Substitutions in a minibinder against phosphohistidine phosphatase

Target, a phosphohistidine phosphatase from the FCB group (possibly one domain of it): MKTLIVMRHAKSDWSVAGQEDFDRVLNKRGRGDLARMGRAIAAGTTPTLVLCSAAHRARETAEGVLPFLSAPEVKYDEGLYLAPPAALHGTLEANGSGAECVLVIAHNPGMEEWIGQLCGAQVGLPTAGVACIDFGASDWTRIDRGAGQLRFYLIPRLLKAIEEQ

Starting binder, 82 residues: MDLVERKTREELRKVGGRAGLSSDEPSDEIIREARRRTERSIVEDEEDFASYFAFYFERYIREKYGSSPGADELIRRVKRRF

Computed backbone of the complex, before any changes:
Amino acid sequence: MKTLIVMRHAKSDWSVAGQEDFDRVLNKRGRGDLARMGRAIAAGTTPTLVLCSAAHRARETAEGVLPFLSAPEVKYDEGLYLAPPAALHGTLEANGSGAECVLVIAHNPGMEEWIGQLCGAQVGLPTAGVACIDFGASDWTRIDRGAGQLRFYLIPRLLKAIEEQ
Amino acid sequence: MDLVERKTREELRKVGGRAGLSSDEPSDEIIREARRRTERSIVEDEEDFASYFAFYFERYIREKYGSSPGADELIRRVKRRF
């Protein structure tokens, strides 16, 4: 049994003129979503490995959710920056090793397409959105695309609305 | 919008030949197609547009010119320019 959690980085700050995209950081709204989504991940899963895009906004997203997790190993990878599904999948296969539960933090639209390839779900994954997918395989190199079962799909807007009830 | 396309055109001129491109005419087609695919997506804001444009640019290059160190470099440079 393998469990994959995919998370799109939180909302970025576009106010700095001339900044390269790789260096773009989170804005106030994006930072405000992180505790909420970190608690949601921790309530449902126990990732022991985090694979995260090396882009600053993804690093900050990881940093904001890590306090809620059980001290997972964290690897930052430039190959996950704006990655297509093939690169996302290849990185998981190369780095997943014996981990039972892996959190991947990266970018759209590659993440949305990858979710669809893995489990058939066509989801809109907003910034800080999370999807959790289970596989029956015992090895990350043996997961079959299309064999994943979507366990949950959570977005910050919904969780925020629930909190404010 | 114009900025993303202008920066992409700059990188196509600088290193496009290494990916197999021969002239500025292919550049116009490439940029137009990446924009078209981006605009057909559900794009909520400017963050989505730049990321989606870069993603569809990469896909178009791979579809038309394959994988190579030259294509890899072109794609990397375009992703970094926004």

The site combined a basic pocket (target R8, H9, K11 and R57) bordered by W14 with a largely nonpolar patch (target L82, P84, P85 and P109). Binder D45, E46, E47 and D48, around the start of helix 3, faced the pocket and its rim, while Y52 and F55 lay on the patch. From helix 4, binder K79 and R80 reached target Y81, L82, F22 and E78. All structures and binding outcomes here were computed, not measured.

Each candidate was made from the best design up to that point, called the parent sequence.

Candidate 1. Of the parent sequence and its S51D variant, the better predicted binder was the variant. The helix 3 serine had only grazed the target, whereas aspartate formed a salt bridge with target R57 and packed against target L82. Pairing with the arginine probably outweighed the like charge of nearby target D21. Binder E47 also gained a bridge to that arginine, and binder A50 and Y56 settled against target W14 and P109, respectively. S51D was kept.

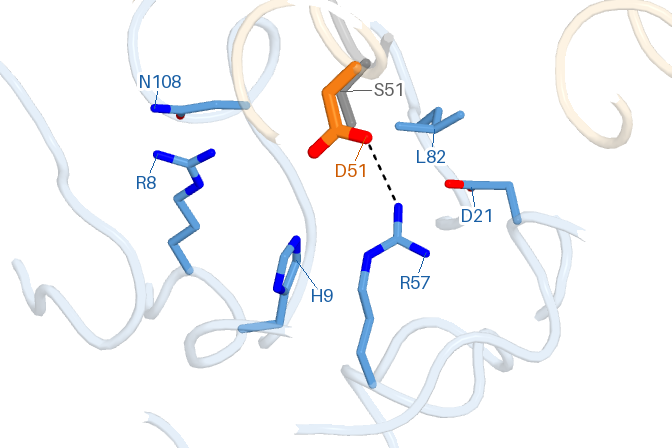
S51D with target R8, D21, R57 and L82, showing the old side chain in gray, the new one in orange and target residues in blue. Dashes in these pictures mark polar contacts in a single prediction; some don't hold up in repeat predictions, and the text doesn't count them.

Candidate 2. P26I+D51E versus the parent sequence: predicted better. Position 26, in helix 2, had no lasting target contact before or after. Glutamate at 51 kept target R57 and L82, added a salt bridge to target R8 and hydrogen bonds to target H9 and H107, and no longer sat close to target D21. The extra methylene appeared to carry the charge farther into the pocket. Both substitutions were carried forward.

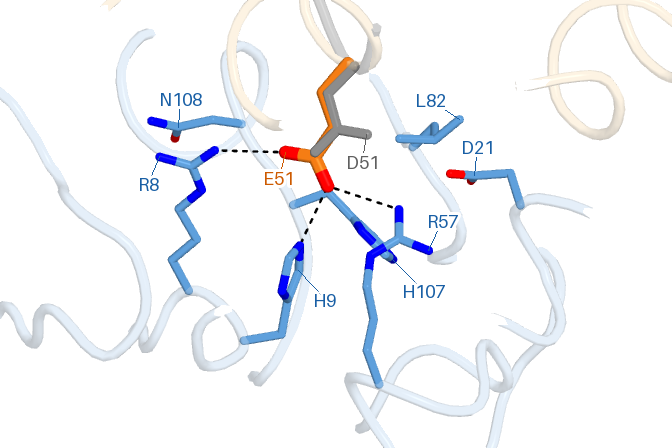
D51E with target R8, H9, D21, R57 and H107.

Candidate 3. Carrying T8V+E46D+Y52R+L74F, the binder was predicted to bind worse than the parent sequence. The shorter D46 lost the salt bridge to target K11 and most of the contact with target W14. Binder R52 stayed on target P109 but exchanged its contacts with target N108 for a bridge to E112. Binder positions 8 and 74 lay outside the interface. The cost could not be assigned to any one substitution, and none was kept.

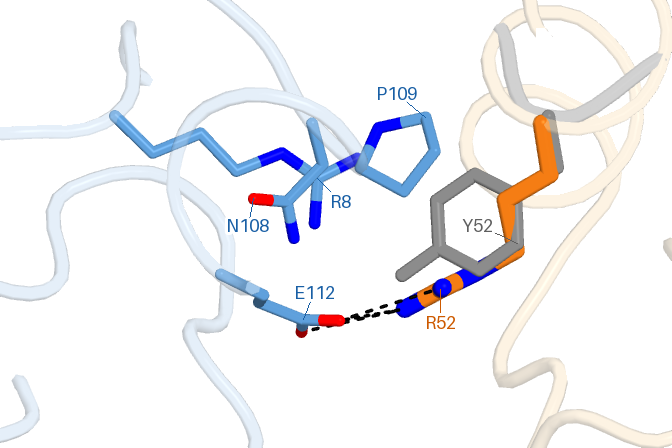
Y52R with target N108, P109 and E112.

Candidate 4. The Y52K+F55Y+P69E+A71F variant was expected to bind far less avidly than the parent sequence. Lysine at 52, like arginine, gave up target N108 for E112. Binder Y55 gained a hydrogen bond to target E113 but lost packing on target P85 and G110, suggesting that the hydroxyl displaced the ring. Binder positions 69 and 71 made no stable contact, though farther along helix 4, K79 lost its bond to target Y81 and R80 came off target F22. The set was dropped.

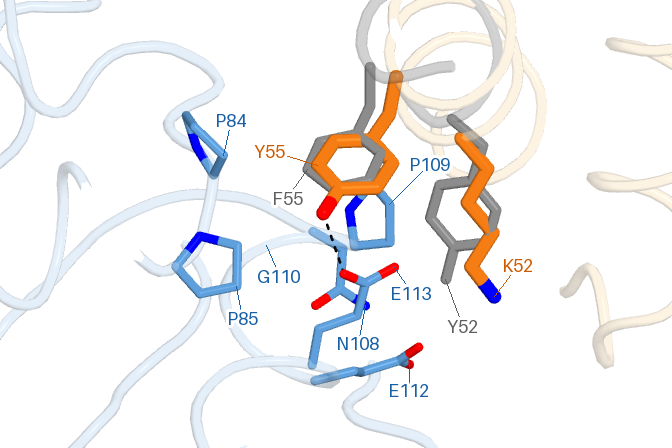
F55Y and Y52K with target P84, P85, N108, P109, E112 and E113.

Candidate 5. The change was Y56M+K79F, and the modelled hold on the target became far looser. Binder Y56 had rested on target P109, and binder K79 had engaged target Y81 and L82. The variant could not be placed reliably on the target, so there were no new contacts to explain the result. The parent sequence stood.

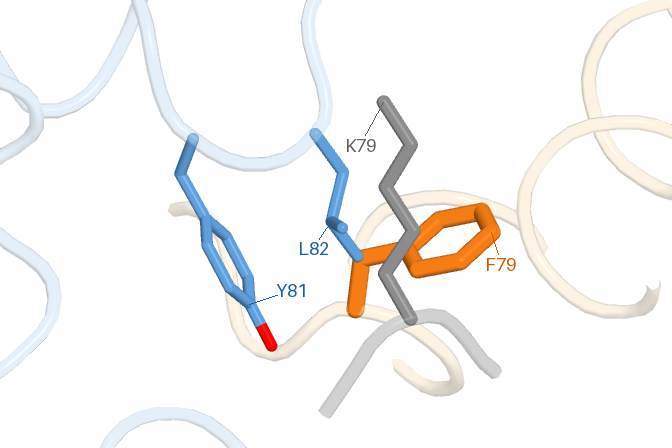
K79F with target Y81 and L82, the variant overlaid on the earlier design's pose.

Candidate 6. As a result of E46D+E47Q, predicted affinity decreased. Binder D46 again lost target K11 and only brushed W14. Binder Q47 hydrogen-bonded to target H9 and S12 and packed on W14, but its neutral amide could not keep the salt bridges to target K11 and R57. Weaker charge pairing at the pocket was a plausible cause. Binder E51 also lost its bond to target H107. The pair was set aside.

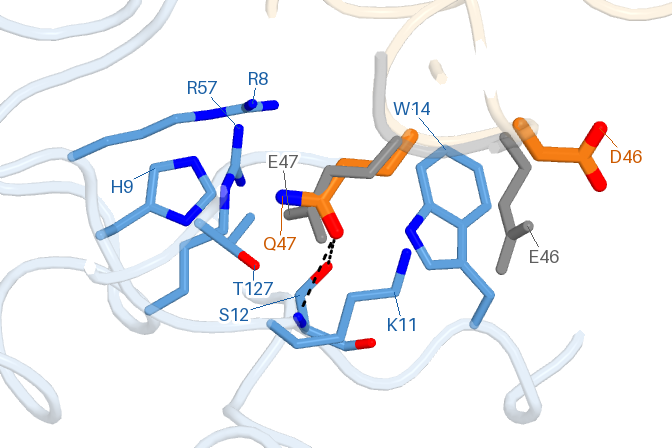
E47Q and E46D with target H9, K11, S12, W14 and R57.

Candidate 7. Between the E51D variant and the parent sequence, the prediction favored the parent sequence. Aspartate still bridged target R8 and R57, but lost the hydrogen bonds to target H9 and H107 and lay near the like charge of target D21. This isolated reversal suggested that glutamate's reach mattered in this background, and E51 stayed.

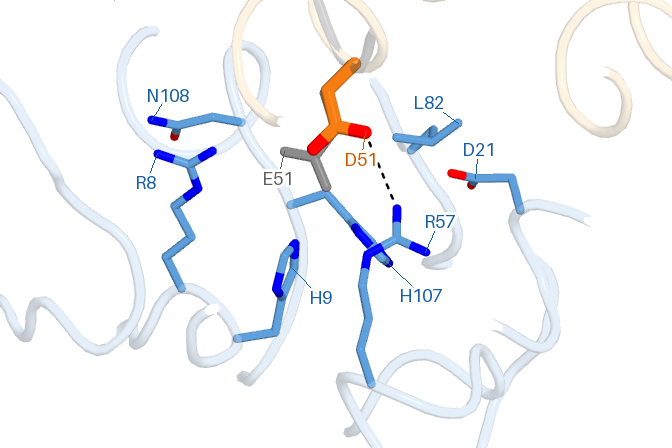
E51D with target R8, H9, D21, R57 and H107.

Candidate 8. E47I+F55W versus the parent sequence: predicted far worse. Isoleucine at 47 retained only packing on target W14, having no polar group to offer target K11, S12 or R57. The bulkier W55 packed on target L82 and bonded to its backbone, but left target P85, G110 and E113. Binder E46 also lost target K11, and binder E51 lost target H107. New contacts elsewhere, such as binder E44 on target P126, evidently did not compensate. Neither substitution was kept.

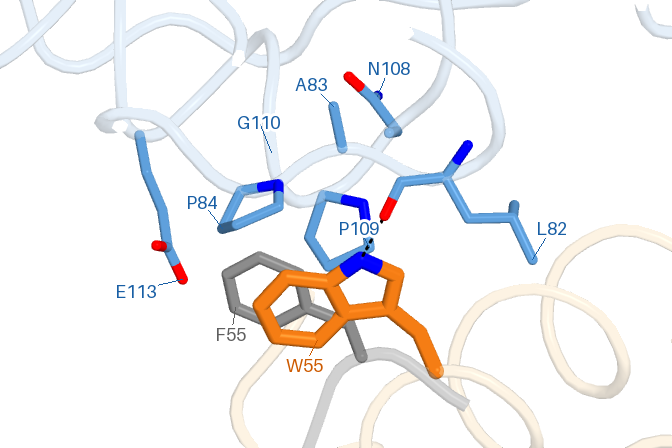
F55W with target L82, P84, P109, G110 and E113.

Candidate 9. With F55D+Y56R+R59K+K79R, the binder was computed to bind far worse than the parent sequence. No dependable bound arrangement emerged. The set replaced aromatic rings that had rested on target prolines with charged groups, which are costly to bury, but that explanation remained conjecture. The candidate was discarded.

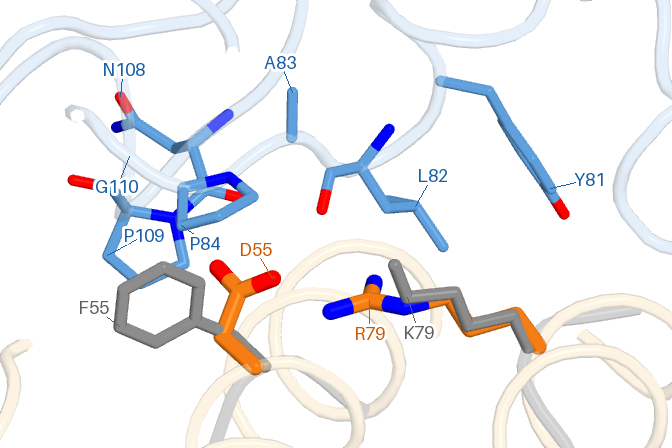
F55D and K79R with target Y81, L82, P84 and P109, the variant overlaid on the earlier design's pose.

Candidate 10. The E47G+Y52S variant was predicted to bind much less avidly than the parent sequence. Glycine erased the polar network at 47 and scarcely reached target W14. Serine at 52 lost target N108 and only skimmed P109. Binder E46 and E51 again lost their links to target K11 and H107, respectively. The small residues probably left both the pocket and the patch underfilled, and neither was retained.

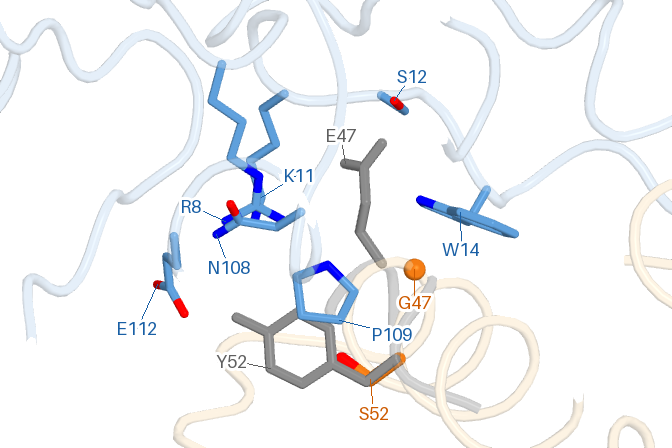
E47G and Y52S with target K11, S12, W14, N108 and P109.

Candidate 11. The change was L12R+E51S, and the predicted hold was far looser. Serine at 51 gave up the salt bridges to target R8 and R57 and the bonds to target H9 and H107. This agreed with candidate 1 in pointing to a need for an acid there. Binder position 12, in helix 1, had no persistent target contact, although arginine there might have disturbed the fold. The parent sequence was unchanged.

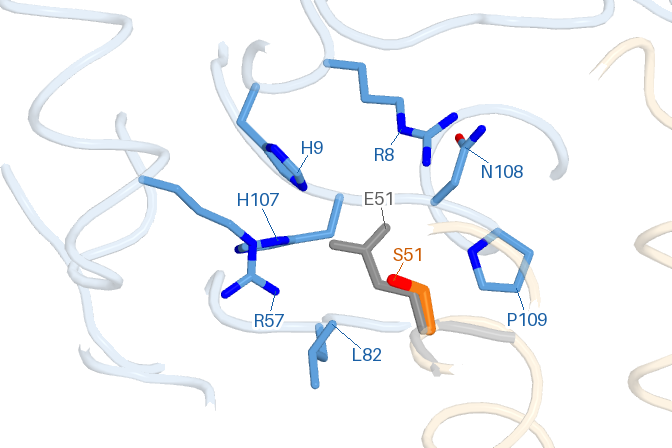
E51S with target R8, H9, R57, L82 and H107.

Candidate 12. As a result of E46D+E47Q+E51D+F82L, computed affinity increased. Binder D46 now packed on target W14. Binder Q47 hydrogen-bonded to target S12, W14 and D21 and lay against R57, while binder D51 kept target R57 and L82 despite its closeness to target D21. The binder's terminal L82 preserved the backbone bond to target R24. Binder K79 gained packing on target Y81 and a bond to the backbone of target L82, whereas binder Y52 lost its bond to target N108 and binder R80 its bridge to target E20. The helix 3 substitutions had been unfavorable in candidates 6 and 7, so they may have suited one another when combined, or F82L may have contributed in a way its contacts did not show. All four entered the parent sequence.

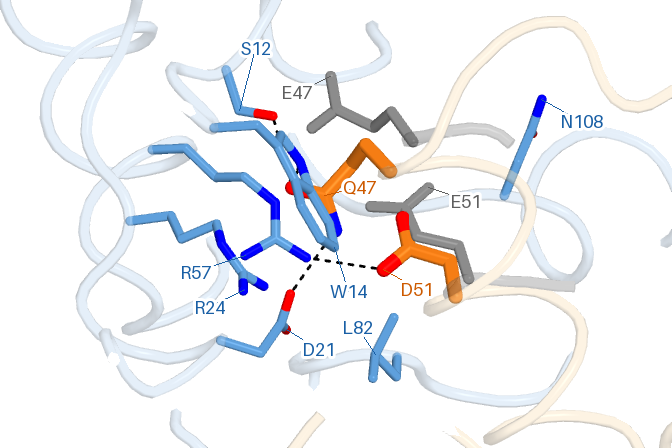
E47Q and E51D with target S12, W14, D21, R57 and L82.

Candidate 13. Of the E58V+R80L variant and the parent sequence, the better predicted binder was by far the parent sequence. Binder E58 had been marginal at the interface, and valine made no lasting contact. Binder R80 had bridged target E78, packed on target F22 and shared a backbone hydrogen bond with target D21. Leucine, shorter and uncharged, lost all of these. That made R80L the likelier cause, though it was not isolated. Both were dropped.

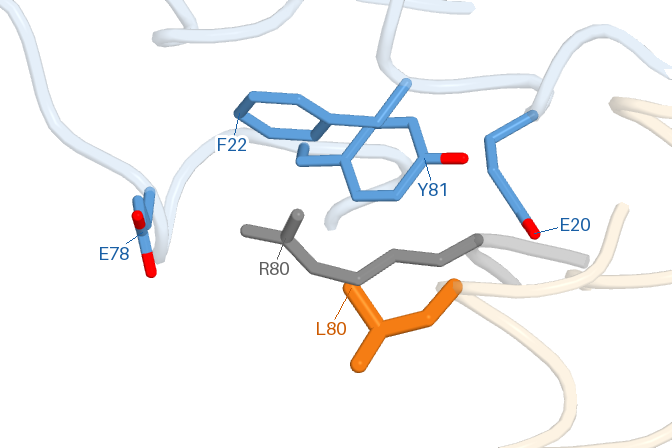
R80L with target E20, F22, E78 and Y81.

Candidate 14. D46L+A54M+K79M+R80K versus the parent sequence: predicted far worse. Binder L46 still packed on target W14, M54 added packing on target L82, and K80 preserved the arginine's partners. Binder M79 lost the bond to the backbone of target L82, and binder F55 slipped off target P85. These modest differences did not fully explain so large a drop. The set was not kept.

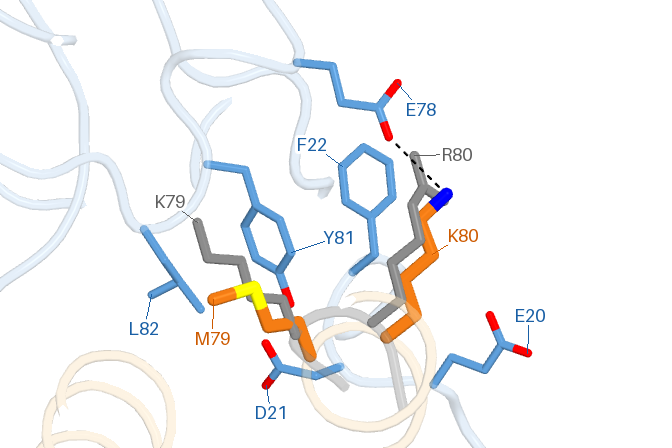
R80K and K79M with target D21, F22, E78, Y81 and L82.

Candidate 15. Carrying D46I, the binder was expected to bind worse than the parent sequence. Both side chains packed on target W14, so the contacts gave no clear reason. An acid may better suit the start of a helix beside a basic pocket than a branched hydrocarbon does. D46 stayed.

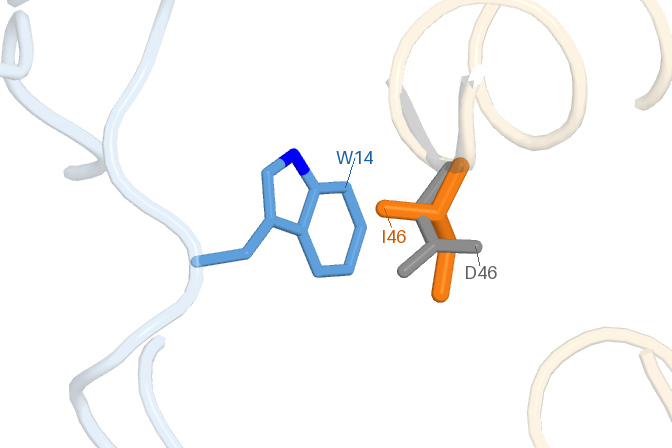
D46I with target W14.

Candidate 16. The Q47E variant was predicted to bind less avidly than the parent sequence. Glutamate recovered salt bridges to target K11 and R57 but lost the hydrogen bonds to target W14 and D21, and binder K79 lost its bond to the backbone of target L82. An amide can donate a hydrogen bond to target D21 where a carboxylate cannot, which may have mattered with binder D51 already near that acid. Q47 was retained.

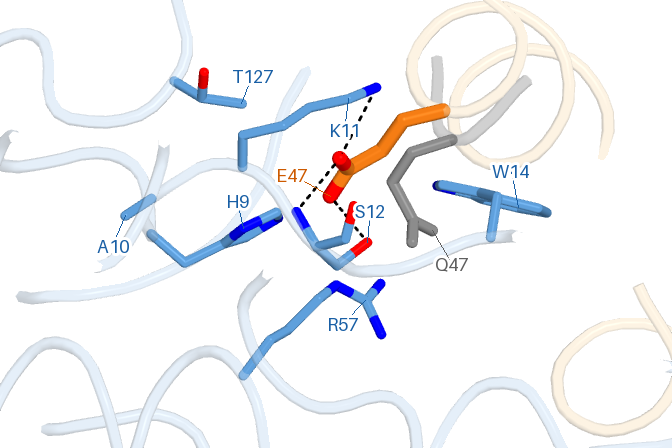
Q47E with target H9, K11, S12, W14, R57 and T127.

Candidate 17. The change was F55I, and the computed hold on the target was much looser. Phenylalanine had spanned target P84, P85, P109, G110 and E113, while the isoleucine variant had no trustworthy placement. Hydrophobicity alone therefore seemed insufficient, and this surface probably called for a broad, flat ring. F55 stayed.

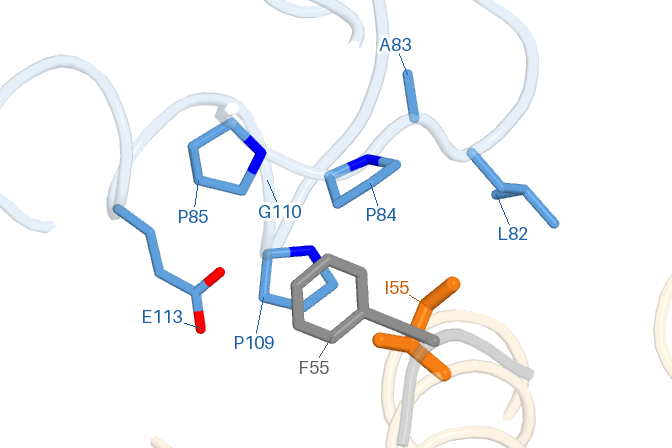
F55I with target P84, P85, P109, G110 and E113, the variant overlaid on the earlier design's pose.

Candidate 18. With K79M, predicted affinity fell. Methionine kept the backbone bond to target Y81 and the packing on target L82, but lost the packing on Y81 and the hydrogen bond to the L82 backbone. Lysine thus appeared to contribute through its amino group as well as its aliphatic stem. K79 was retained.

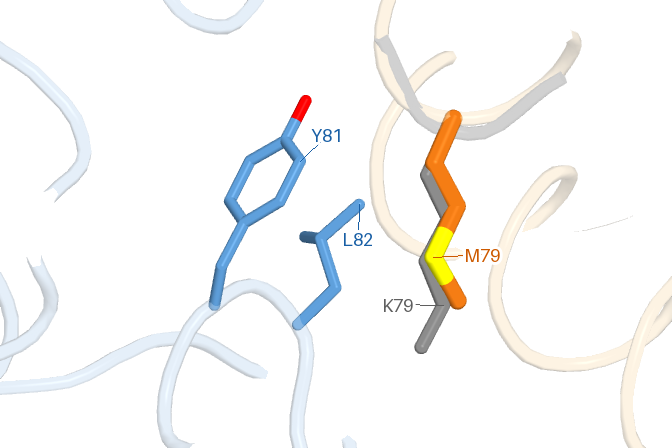
K79M with target Y81 and L82.

The best design overall was candidate 12, which differed from the start by P26I+E46D+E47Q+S51D+F82L. It was predicted to bind far better than the starting binder, and its interface was modelled with confidence.

Final sequence: MDLVERKTREELRKVGGRAGLSSDEISDEIIREARRRTERSIVEDDQDFADYFAFYFERYIREKYGSSPGADELIRRVKRRL

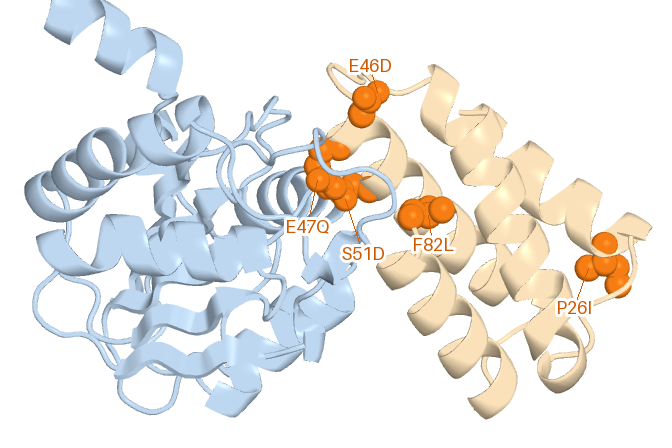
The whole final complex, with the target in pale blue, the binder in pale orange and side chains that differ from the start as orange spheres.

At the target's basic pocket, the predictions favored an acidic, hydrogen-bonding start to helix 3. Binder D45 and D48, never varied, paired with target K11 and R8. An acid at 51 paired with target R57, and aspartate at 46 did better than isoleucine beside target W14. Binder positions 47 and 51 were best judged together with their background: glutamates served well at both alongside E46, but the best design used D51 with Q47, whose amide bonded to target S12, W14 and D21.

Beyond the pocket, the predictions favored binder F55 on the target's prolines, with Y52 alongside and R59 bridging to target E113. In helix 4 they favored K79 against target Y81 and L82, and R80 against target F22 and E78. They argued against isoleucine at 55 and methionine at 79 and, from combined substitutions only, against other replacements of F55, isoleucine or glycine at 47, small or basic residues at 52, and leucine at 80. Extra salt bridges did not assure better predicted binding when they came at the expense of existing hydrogen bonds and packing.